The target is gluconokinase from Pseudomonadota.

Target sequence: MGVSGCGKSEIGARLAERLGCRHIEGDAYHSRHNIQKMAAGIPLDDADREDWLERLSEELALARKGGAGLVLSCSALKRKYRDLLRQGDPDVVFVHLSGPRSLIEERMRVRPNHFMPVSLLDSQFRDLQPLDASETGVVMDVGLPPDELVKKVLECIDKT

Starting nanobody, numbered sequentially along the chain: QVQLVESGGGLVQAGGSLRLSCAASGNISDFDIMGWYRQTPGSQRELVATILNDGGDYAGNTNYVDSVKGRFTISGDNAKNTVYLQMSSLKPEDTAVYYCNLLQWAGEGGSFYNYWGQGTQVTVSS

Computed backbone of the complex, before any changes:
């Protein structure tokens, strides 16, 4: 979990490779309506995200039922979004890739041929509710090298 | 990886018409938003027109900058993989380099792939 540009896709893919399981990009599950709204620089509201999160929760439920692991890259910024994902699998572990806004903005600026309206990033930082103490998860510093991040995540989920 | 080639620019007298074309190397039905932008020397690119992909058919919502509304029309032709800008009642202030733009949802990182053409010059003489 985390804001856009925090490395969810890269870390998610590396983690899935190390665990020998599937990796799902949550952003690949957006409706055309959601994509068009974001392209106009208009942040998604909770109603816009509901069907999207239900589809991702179903993927978690299928993976649980099949006994195979799954790594899901999803922003999951609000507690209520994380609660929806937990309906699919109550044993889901959240990994919050956290870092300063300036570092995340720099990473987004240097990505070739990519574009994100600034209003969407502003909205994500406003919406971000950190993992609370009752939630199963870990917070990781995005300033660490990717291989070190993945190693630390694997160590943490082995203890949980 | 997607190439966009603009054509149909040139010199025209005020009150005249031009049709700009943007040929895409891929299927334009695969993109979410198509647009035309323009730029004068020393300025940033400004939006001229956009059209939304409505389920693989570009009969959807259009948006225009106020200065061109009622004079310019954006459209897409899936069979020809081409985006058009029909310009009429041209004014000297419409003189600029016109750029085709396609946005495609990246499916990751909360971002879009952003594709630009090389530009075509439009010059409107008084």

All structures and binding outcomes here were predicted by computer, and none was measured.

## Step 1: Across the three CDRs

Asp32→Tyr, Asn53→Arg, Ala106→Val and Ser111→Glu gave a far poorer predicted binder than the starting design, which remained the reference. Asp32 had formed a salt bridge with target Arg32, and the Asn53 backbone had hydrogen-bonded to target Gln36. Ala106 and Ser111 had only grazed the surface. Tyrosine cannot make that salt bridge, but the variant had no reliable pose to show which swap mattered.

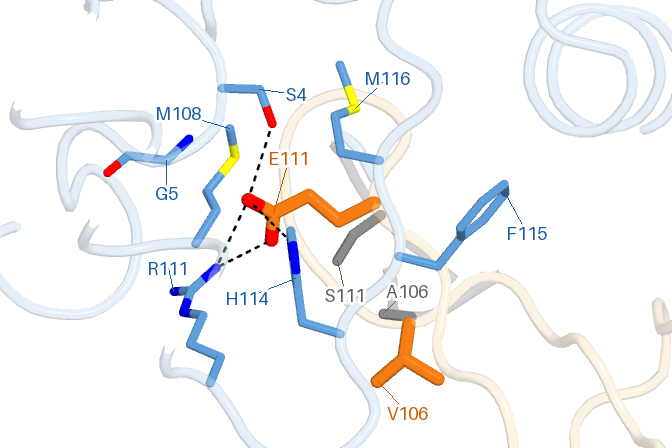
Ser111→Glu and Ala106→Val near target Arg111, His114 and Met116, with old side chains gray, new ones orange and target residues blue. Only one of the repeated predictions is pictured each time, with dashes for its possible hydrogen bonds; the text goes by what most predictions agree on, which may be fewer bonds.

## Step 2: Positions 32, 103, 108 and 113

With Asp32→His, Leu103→Ile, Glu108→Gly and Tyr113→Phe, the nanobody was predicted to bind much more weakly. Glycine removed the side chain that had hydrogen-bonded to target Ser9, and histidine removed the negative charge facing target Arg32. Either loss could have contributed, though the new complex was too uncertain to interpret.

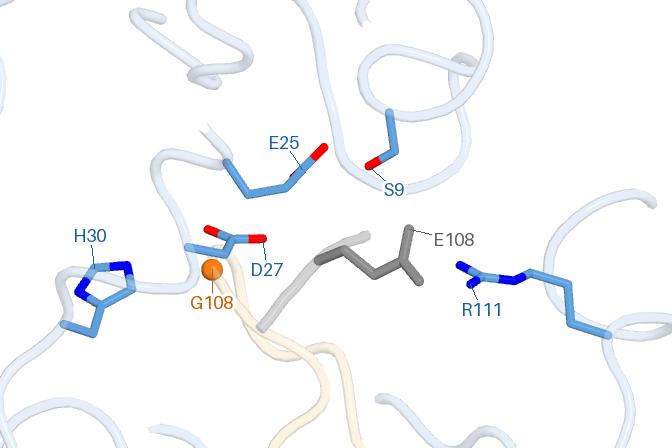
Glu108→Gly near target Ser9 and Glu25, with the variant laid onto the reference pose.

## Step 3: Charges in CDR3

Thr50→Leu, Glu108→Lys and Tyr113→Asp were predicted to impair binding severely. Glu108 had sat close to the like charge of target Glu25, so lysine looked chemically reasonable, while Tyr113 had rested against target His114. No dependable pose emerged, and the old contacts alone did not explain the result.

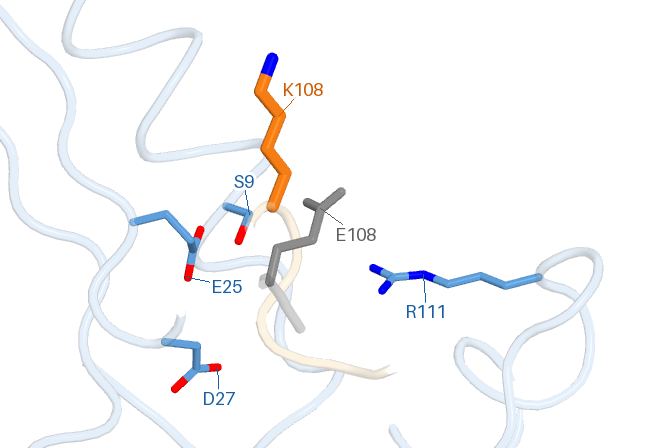
Glu108→Lys beside target Ser9, Glu25 and Asp27.

## Step 4: Positions 50, 113 and 114

Thr50→Leu, Tyr113→Asp and Asn114→Gly produced a better predicted binder, which became the reference. Where Thr50 had made no steady contact, leucine reached target Ala39 and Ala40, small nonpolar residues suited to an aliphatic partner. Asp113 gave up the tyrosine's packing on target His114. Gly114 kept the backbone hydrogen bond to target Asn113 but no longer leaned on target Phe115.

The pose shifted, bringing framework Tyr37 against target Phe115 and framework Leu47 against target Ala40. Since step 3 shared the first two swaps, the difference lay in gaining Gly114, retaining Glu108, or both.

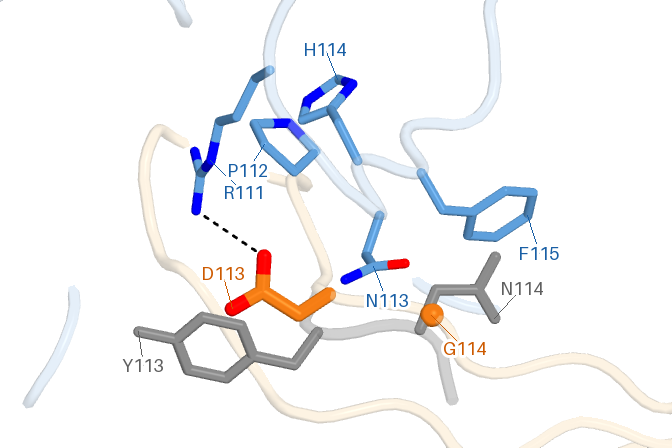
Asn114→Gly and Tyr113→Asp along the target loop from Arg111 to Phe115.

## Step 5: Positions 55, 103 and 108

After Gly55→Asn, Leu103→Gly and Glu108→Arg, predicted binding was far weaker. Arg108 lay against target Glu25 but lacked the glutamate's hydrogen bonds, and Asn55 found no steady partner. Gly103 hardly reached target Phe115, which leucine had packed against. The pose moved and the Tyr37 and Leu47 framework contacts disappeared, suggesting that lost nonpolar packing was part of the cost.

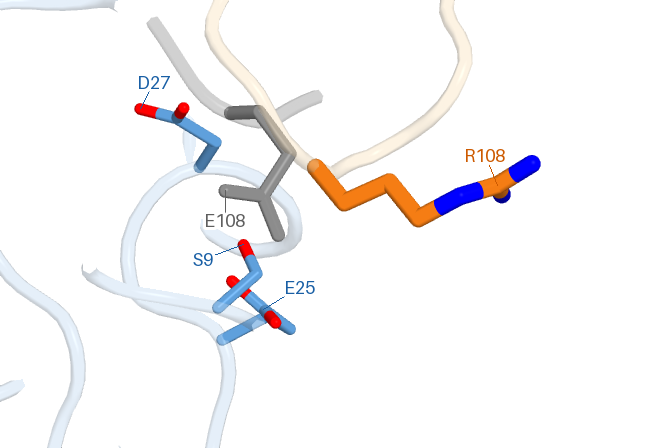
Glu108→Arg near target Ser9, Glu25 and Asp27, with the old binder laid onto the new pose.

## Step 6: Positions 57 and 107

Asp57→Asn and Gly107→Pro were predicted to improve binding, and both were carried forward. Gly107 had only brushed target Asp27, whereas proline's ring sat against both Asp27 and Ala28. Nearby hydrogen bonds rearranged, with the binder's Gly110 backbone now reaching target Ser4. Position 57 had no steady contact before or after, so proline's packing and stiffness were the likelier cause, although that swap was not tested alone.

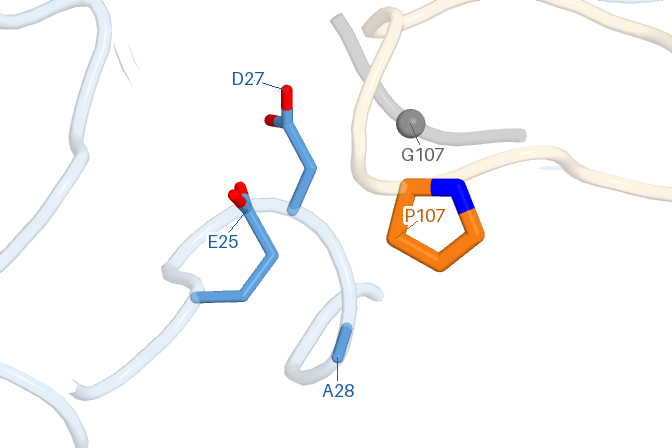
Gly107→Pro beside target Glu25, Asp27 and Ala28.

## Step 7: Along CDR3

Pro107→Asn, Ser111→Thr and Gly114→Thr made a much poorer predicted binder. The proline ring was gone, and branched side chains replaced both Ser111, which had hydrogen-bonded to target Arg111, and the flexible Gly114. These swaps may have disturbed the loop's fit, but the variant could not be placed with confidence.

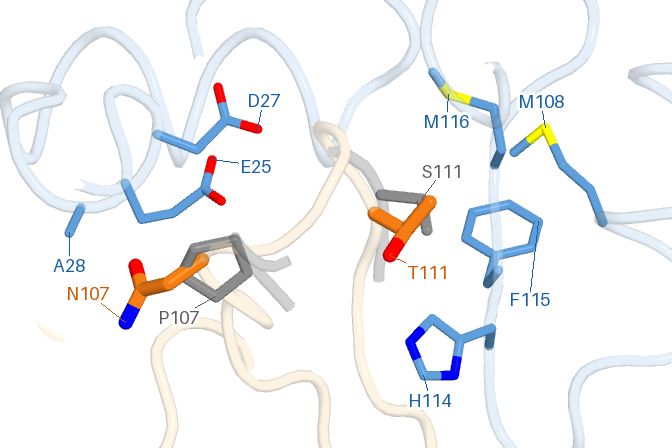
Ser111→Thr and Pro107→Asn with target Asp27, Ala28, His114 and Met116.

## Step 8: Positions 110 and 112

The variant carrying Gly110→Asn and Phe112→Val was predicted to bind far more weakly. Phe112 had nestled among target Ile35, Met38, Ala39 and Phe115, bridging a helix and a loop. Valine was probably too short for that span, and asparagine may have restricted the backbone near target Ser4. There was no trustworthy pose to check either idea.

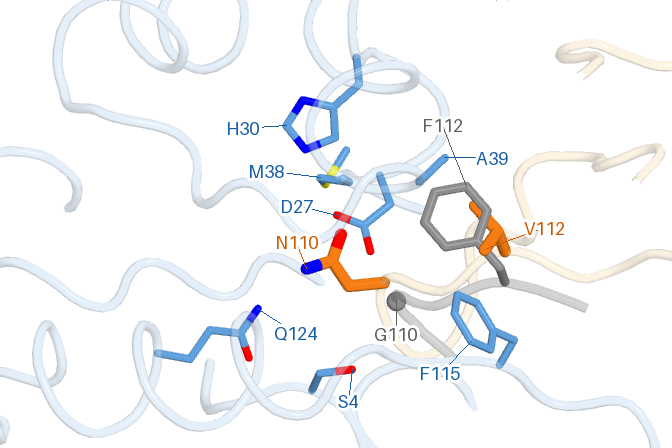
Phe112→Val and Gly110→Asn with target Ser4, Met38, Ala39 and Phe115.

## Step 9: Positions 53, 111, 113 and 115

Asn53→Ser, Ser111→Thr, Asp113→Arg and Tyr115→Val were predicted to impair binding. In the reference, Asp113 had formed a salt bridge with target Arg111, which the charge reversal removed. Thr111 still touched target Met116 but lacked serine's hydrogen bond to that same arginine, and Val115 lost tyrosine's contact with target Asn113. Ser53 preserved a backbone hydrogen bond to target Arg32, so the CDR3 swaps seemed the likelier cause.

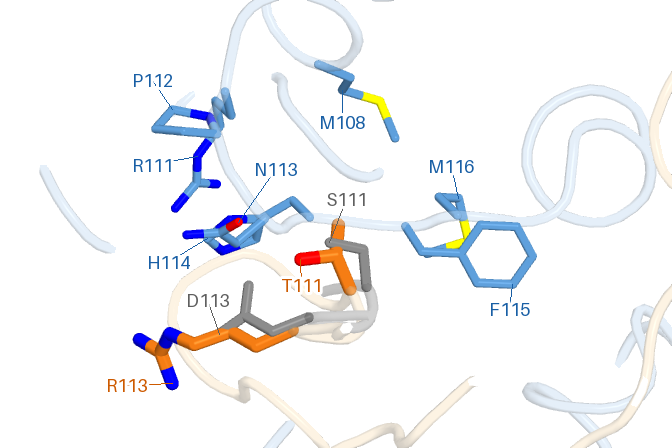
Ser111→Thr and Asp113→Arg near target Arg111, Asn113 and Met116.

## Step 10: Positions 33, 112 and 115

Ile33→Lys, Phe112→Leu and Tyr115→Phe yielded a far poorer predicted binder. Ile33 had covered target Ile35 and Ala39, an unwelcoming surface for a charge. Leucine kept position 112 nonpolar but lacked the broad aromatic ring. With no credible pose, these possible costs could not be separated.

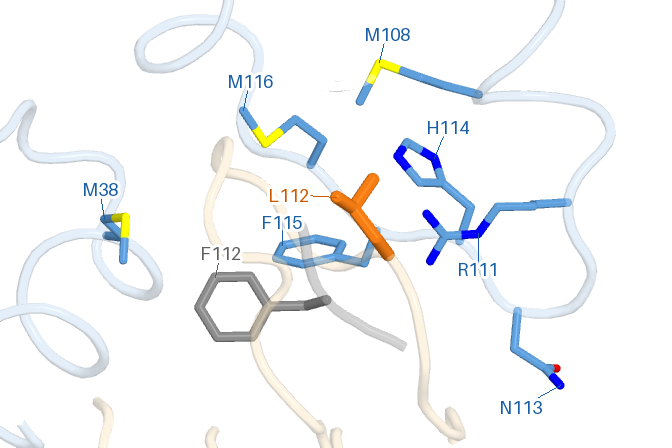
Phe112→Leu near target Met38 and Phe115, with the variant laid onto the reference pose.

## Step 11: Three acidic residues and Leu50

Asp32→Tyr, Leu50→Thr, Glu108→Ile and Asp113→Tyr sharply weakened predicted binding. Thr50 let go of target Ala39 and Ala40, Ile108 lost target Ser9, and Tyr113 could not maintain the salt bridge with target Arg111. The binder's Phe31 and Asp54 gained contact with target Arg32, evidently too little to compensate.

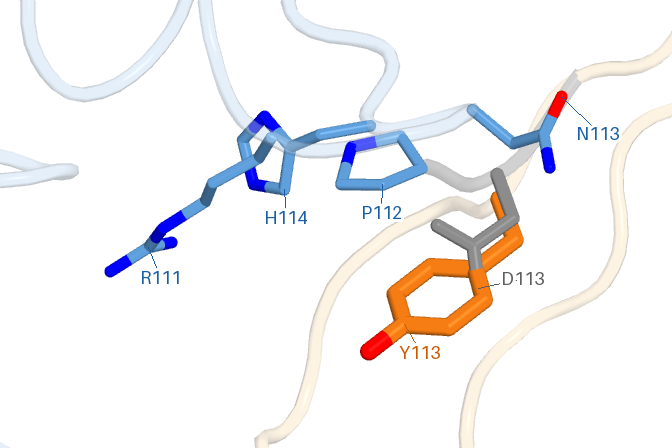
Asp113→Tyr beside target Arg111, Asn113 and His114.

## Step 12: Positions 30, 53, 106 and 108

With Asp30→Asn, Asn53→Arg, Ala106→Ile and Glu108→Lys, the nanobody was predicted to bind more tightly and became the reference. The swapped residues' own contacts explained little. Asn30 had no steady partner, Arg53 kept the backbone bond to target Arg32, Ile106 only skimmed target Arg111, and Lys108 lay against target Ser9 without a salt bridge to Glu25.

The gains appeared elsewhere: the binder's Gly60 and Gly109 backbones hydrogen-bonded to target Gln36 and Ser9, respectively, and framework Asn63 met target Ala40. Arg53 and Lys108 had appeared in far poorer predicted binders in steps 1 and 3, a reminder that a combination's outcome need not apply to each member.

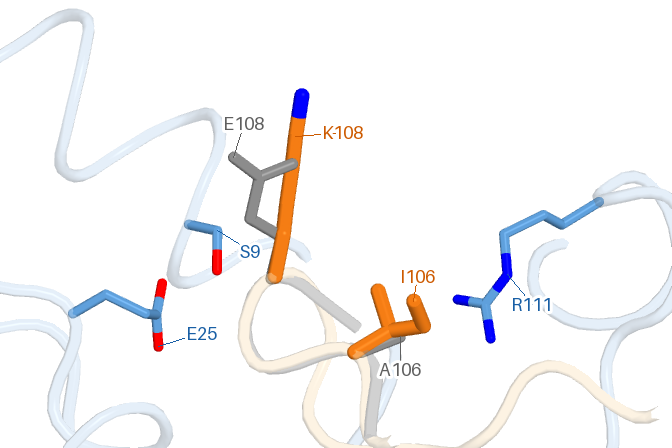
Glu108→Lys and Ala106→Ile with target Ser9, Glu25 and Arg111.

## Step 13: Positions 52, 103 and 115

Leu52→Ile, Leu103→Phe and Tyr115→Ser were predicted to impair binding greatly. Leu103 had touched both target Ala39 and Phe115, but phenylalanine held only the latter. Ser115 lost tyrosine's hydrogen bond and packing with target Asn113, presumably for lack of reach. Ile52 stayed against target Gln36, although the framework's Gly60 and Asn63 no longer hydrogen-bonded to it.

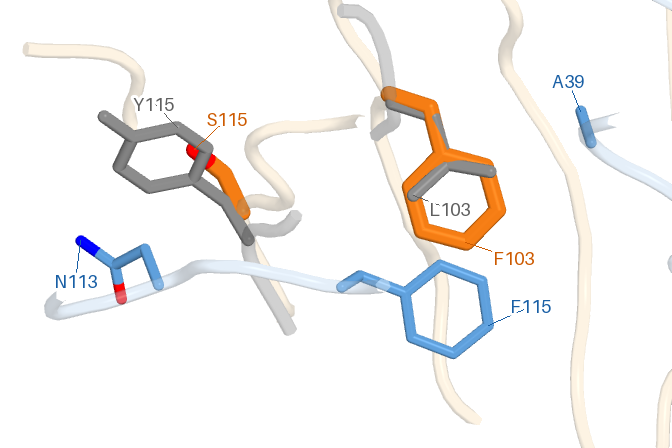
Leu103→Phe and Tyr115→Ser with target Ala39, Asn113 and Phe115.

## Step 14: Positions 33 and 114

Ile33→Leu and Gly114→Thr gave a much poorer predicted binder. Leu33 kept target Ala39 but traded Ile35 for Gln36. Thr114 retained the backbone bond to target Asn113 and pressed against target Phe115, while framework Tyr37 lost that ring. This resembled the starting arrangement with Asn114, suggesting that a side chain here kept the framework from settling in.

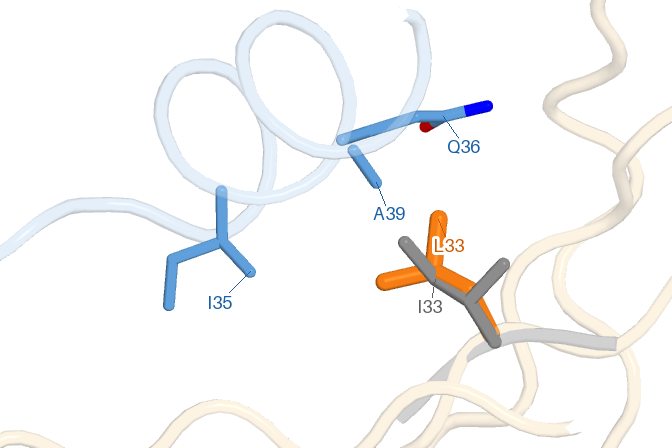
Ile33→Leu beside target Ile35, Gln36 and Ala39.

## Step 15: Positions 106, 111 and 114

The design with Ile106→Gln, Ser111→Leu and Gly114→Thr was predicted to bind far more weakly. Gln106 made no steady contact. Leu111 reached target Met38 as well as Met116, but forfeited serine's hydrogen bonds to target Arg111 and His114. Once again Thr114 met target Phe115 as the binder's Tyr37 lost it, so added local packing may have come at the expense of the wider fit.

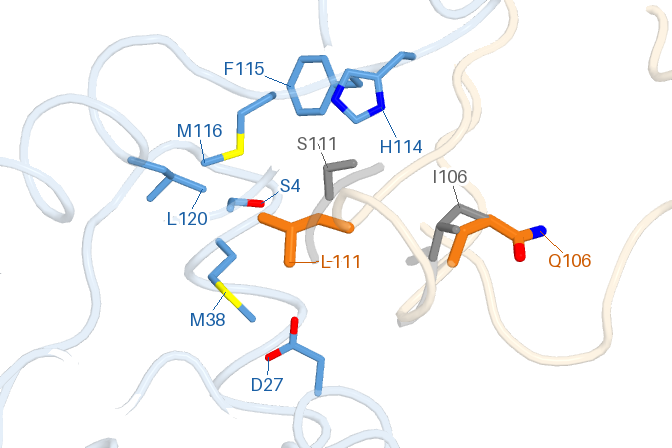
Ser111→Leu and Ile106→Gln with target Met38, His114 and Met116.

## What the predictions favor

The best design came from step 12 and was a far better predicted binder than the start. It carried Thr50→Leu, Tyr113→Asp and Asn114→Gly from step 4, Asp57→Asn and Gly107→Pro from step 6, and Asp30→Asn, Asn53→Arg, Ala106→Ile and Glu108→Lys.

Final sequence: QVQLVESGGGLVQAGGSLRLSCAASGNISNFDIMGWYRQTPGSQRELVALILRDGGNYAGNTNYVDSVKGRFTISGDNAKNTVYLQMSSLKPEDTAVYYCNLLQWIPKGGSFDGYWGQGTQVTVSS

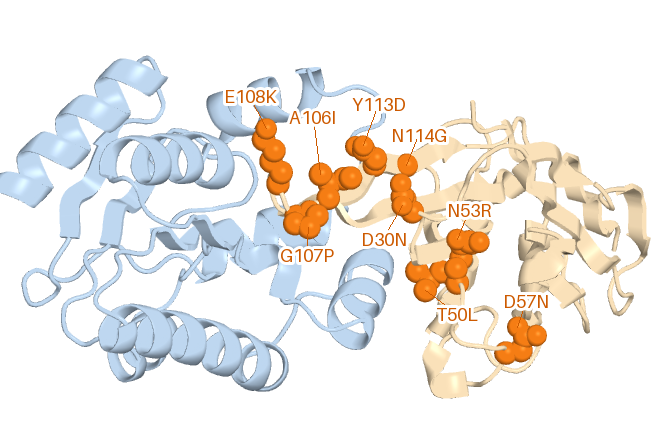
The final complex, with the target pale blue, the binder pale orange and side chains that differ from the start as orange spheres.

The predictions favored nonpolar coverage of the target's Ile35–Ala40 helical face and its Phe115. The binder supplied aliphatic side chains at Ile33, Leu50 and Leu103 and aromatic rings at Trp105 and Phe112, supported by framework Tyr37, Leu47 and Trp116. Pro107 extended the packing to target Asp27 and Ala28. Trp105 and those framework residues were never swapped, so their roles rested on contacts alone.

Along the target's Arg111–Met116 loop, the favored binder had a small hydroxyl side chain at Ser111, a negative charge at Asp113, no side chain at Gly114 and a hydrogen-bonding aromatic at Tyr115. Position 108 accommodated either glutamate or lysine, depending on the other swaps.

The changes to avoid, as far as grouped swaps could show, were shrinking Phe112, enlarging Ser111 or Gly114, removing the charge of Asp113, and replacing the binder's Asp32, Ile33, Leu103 or Tyr115. Every variant with one of these changes, even a conservative one, was predicted to bind more weakly than its reference.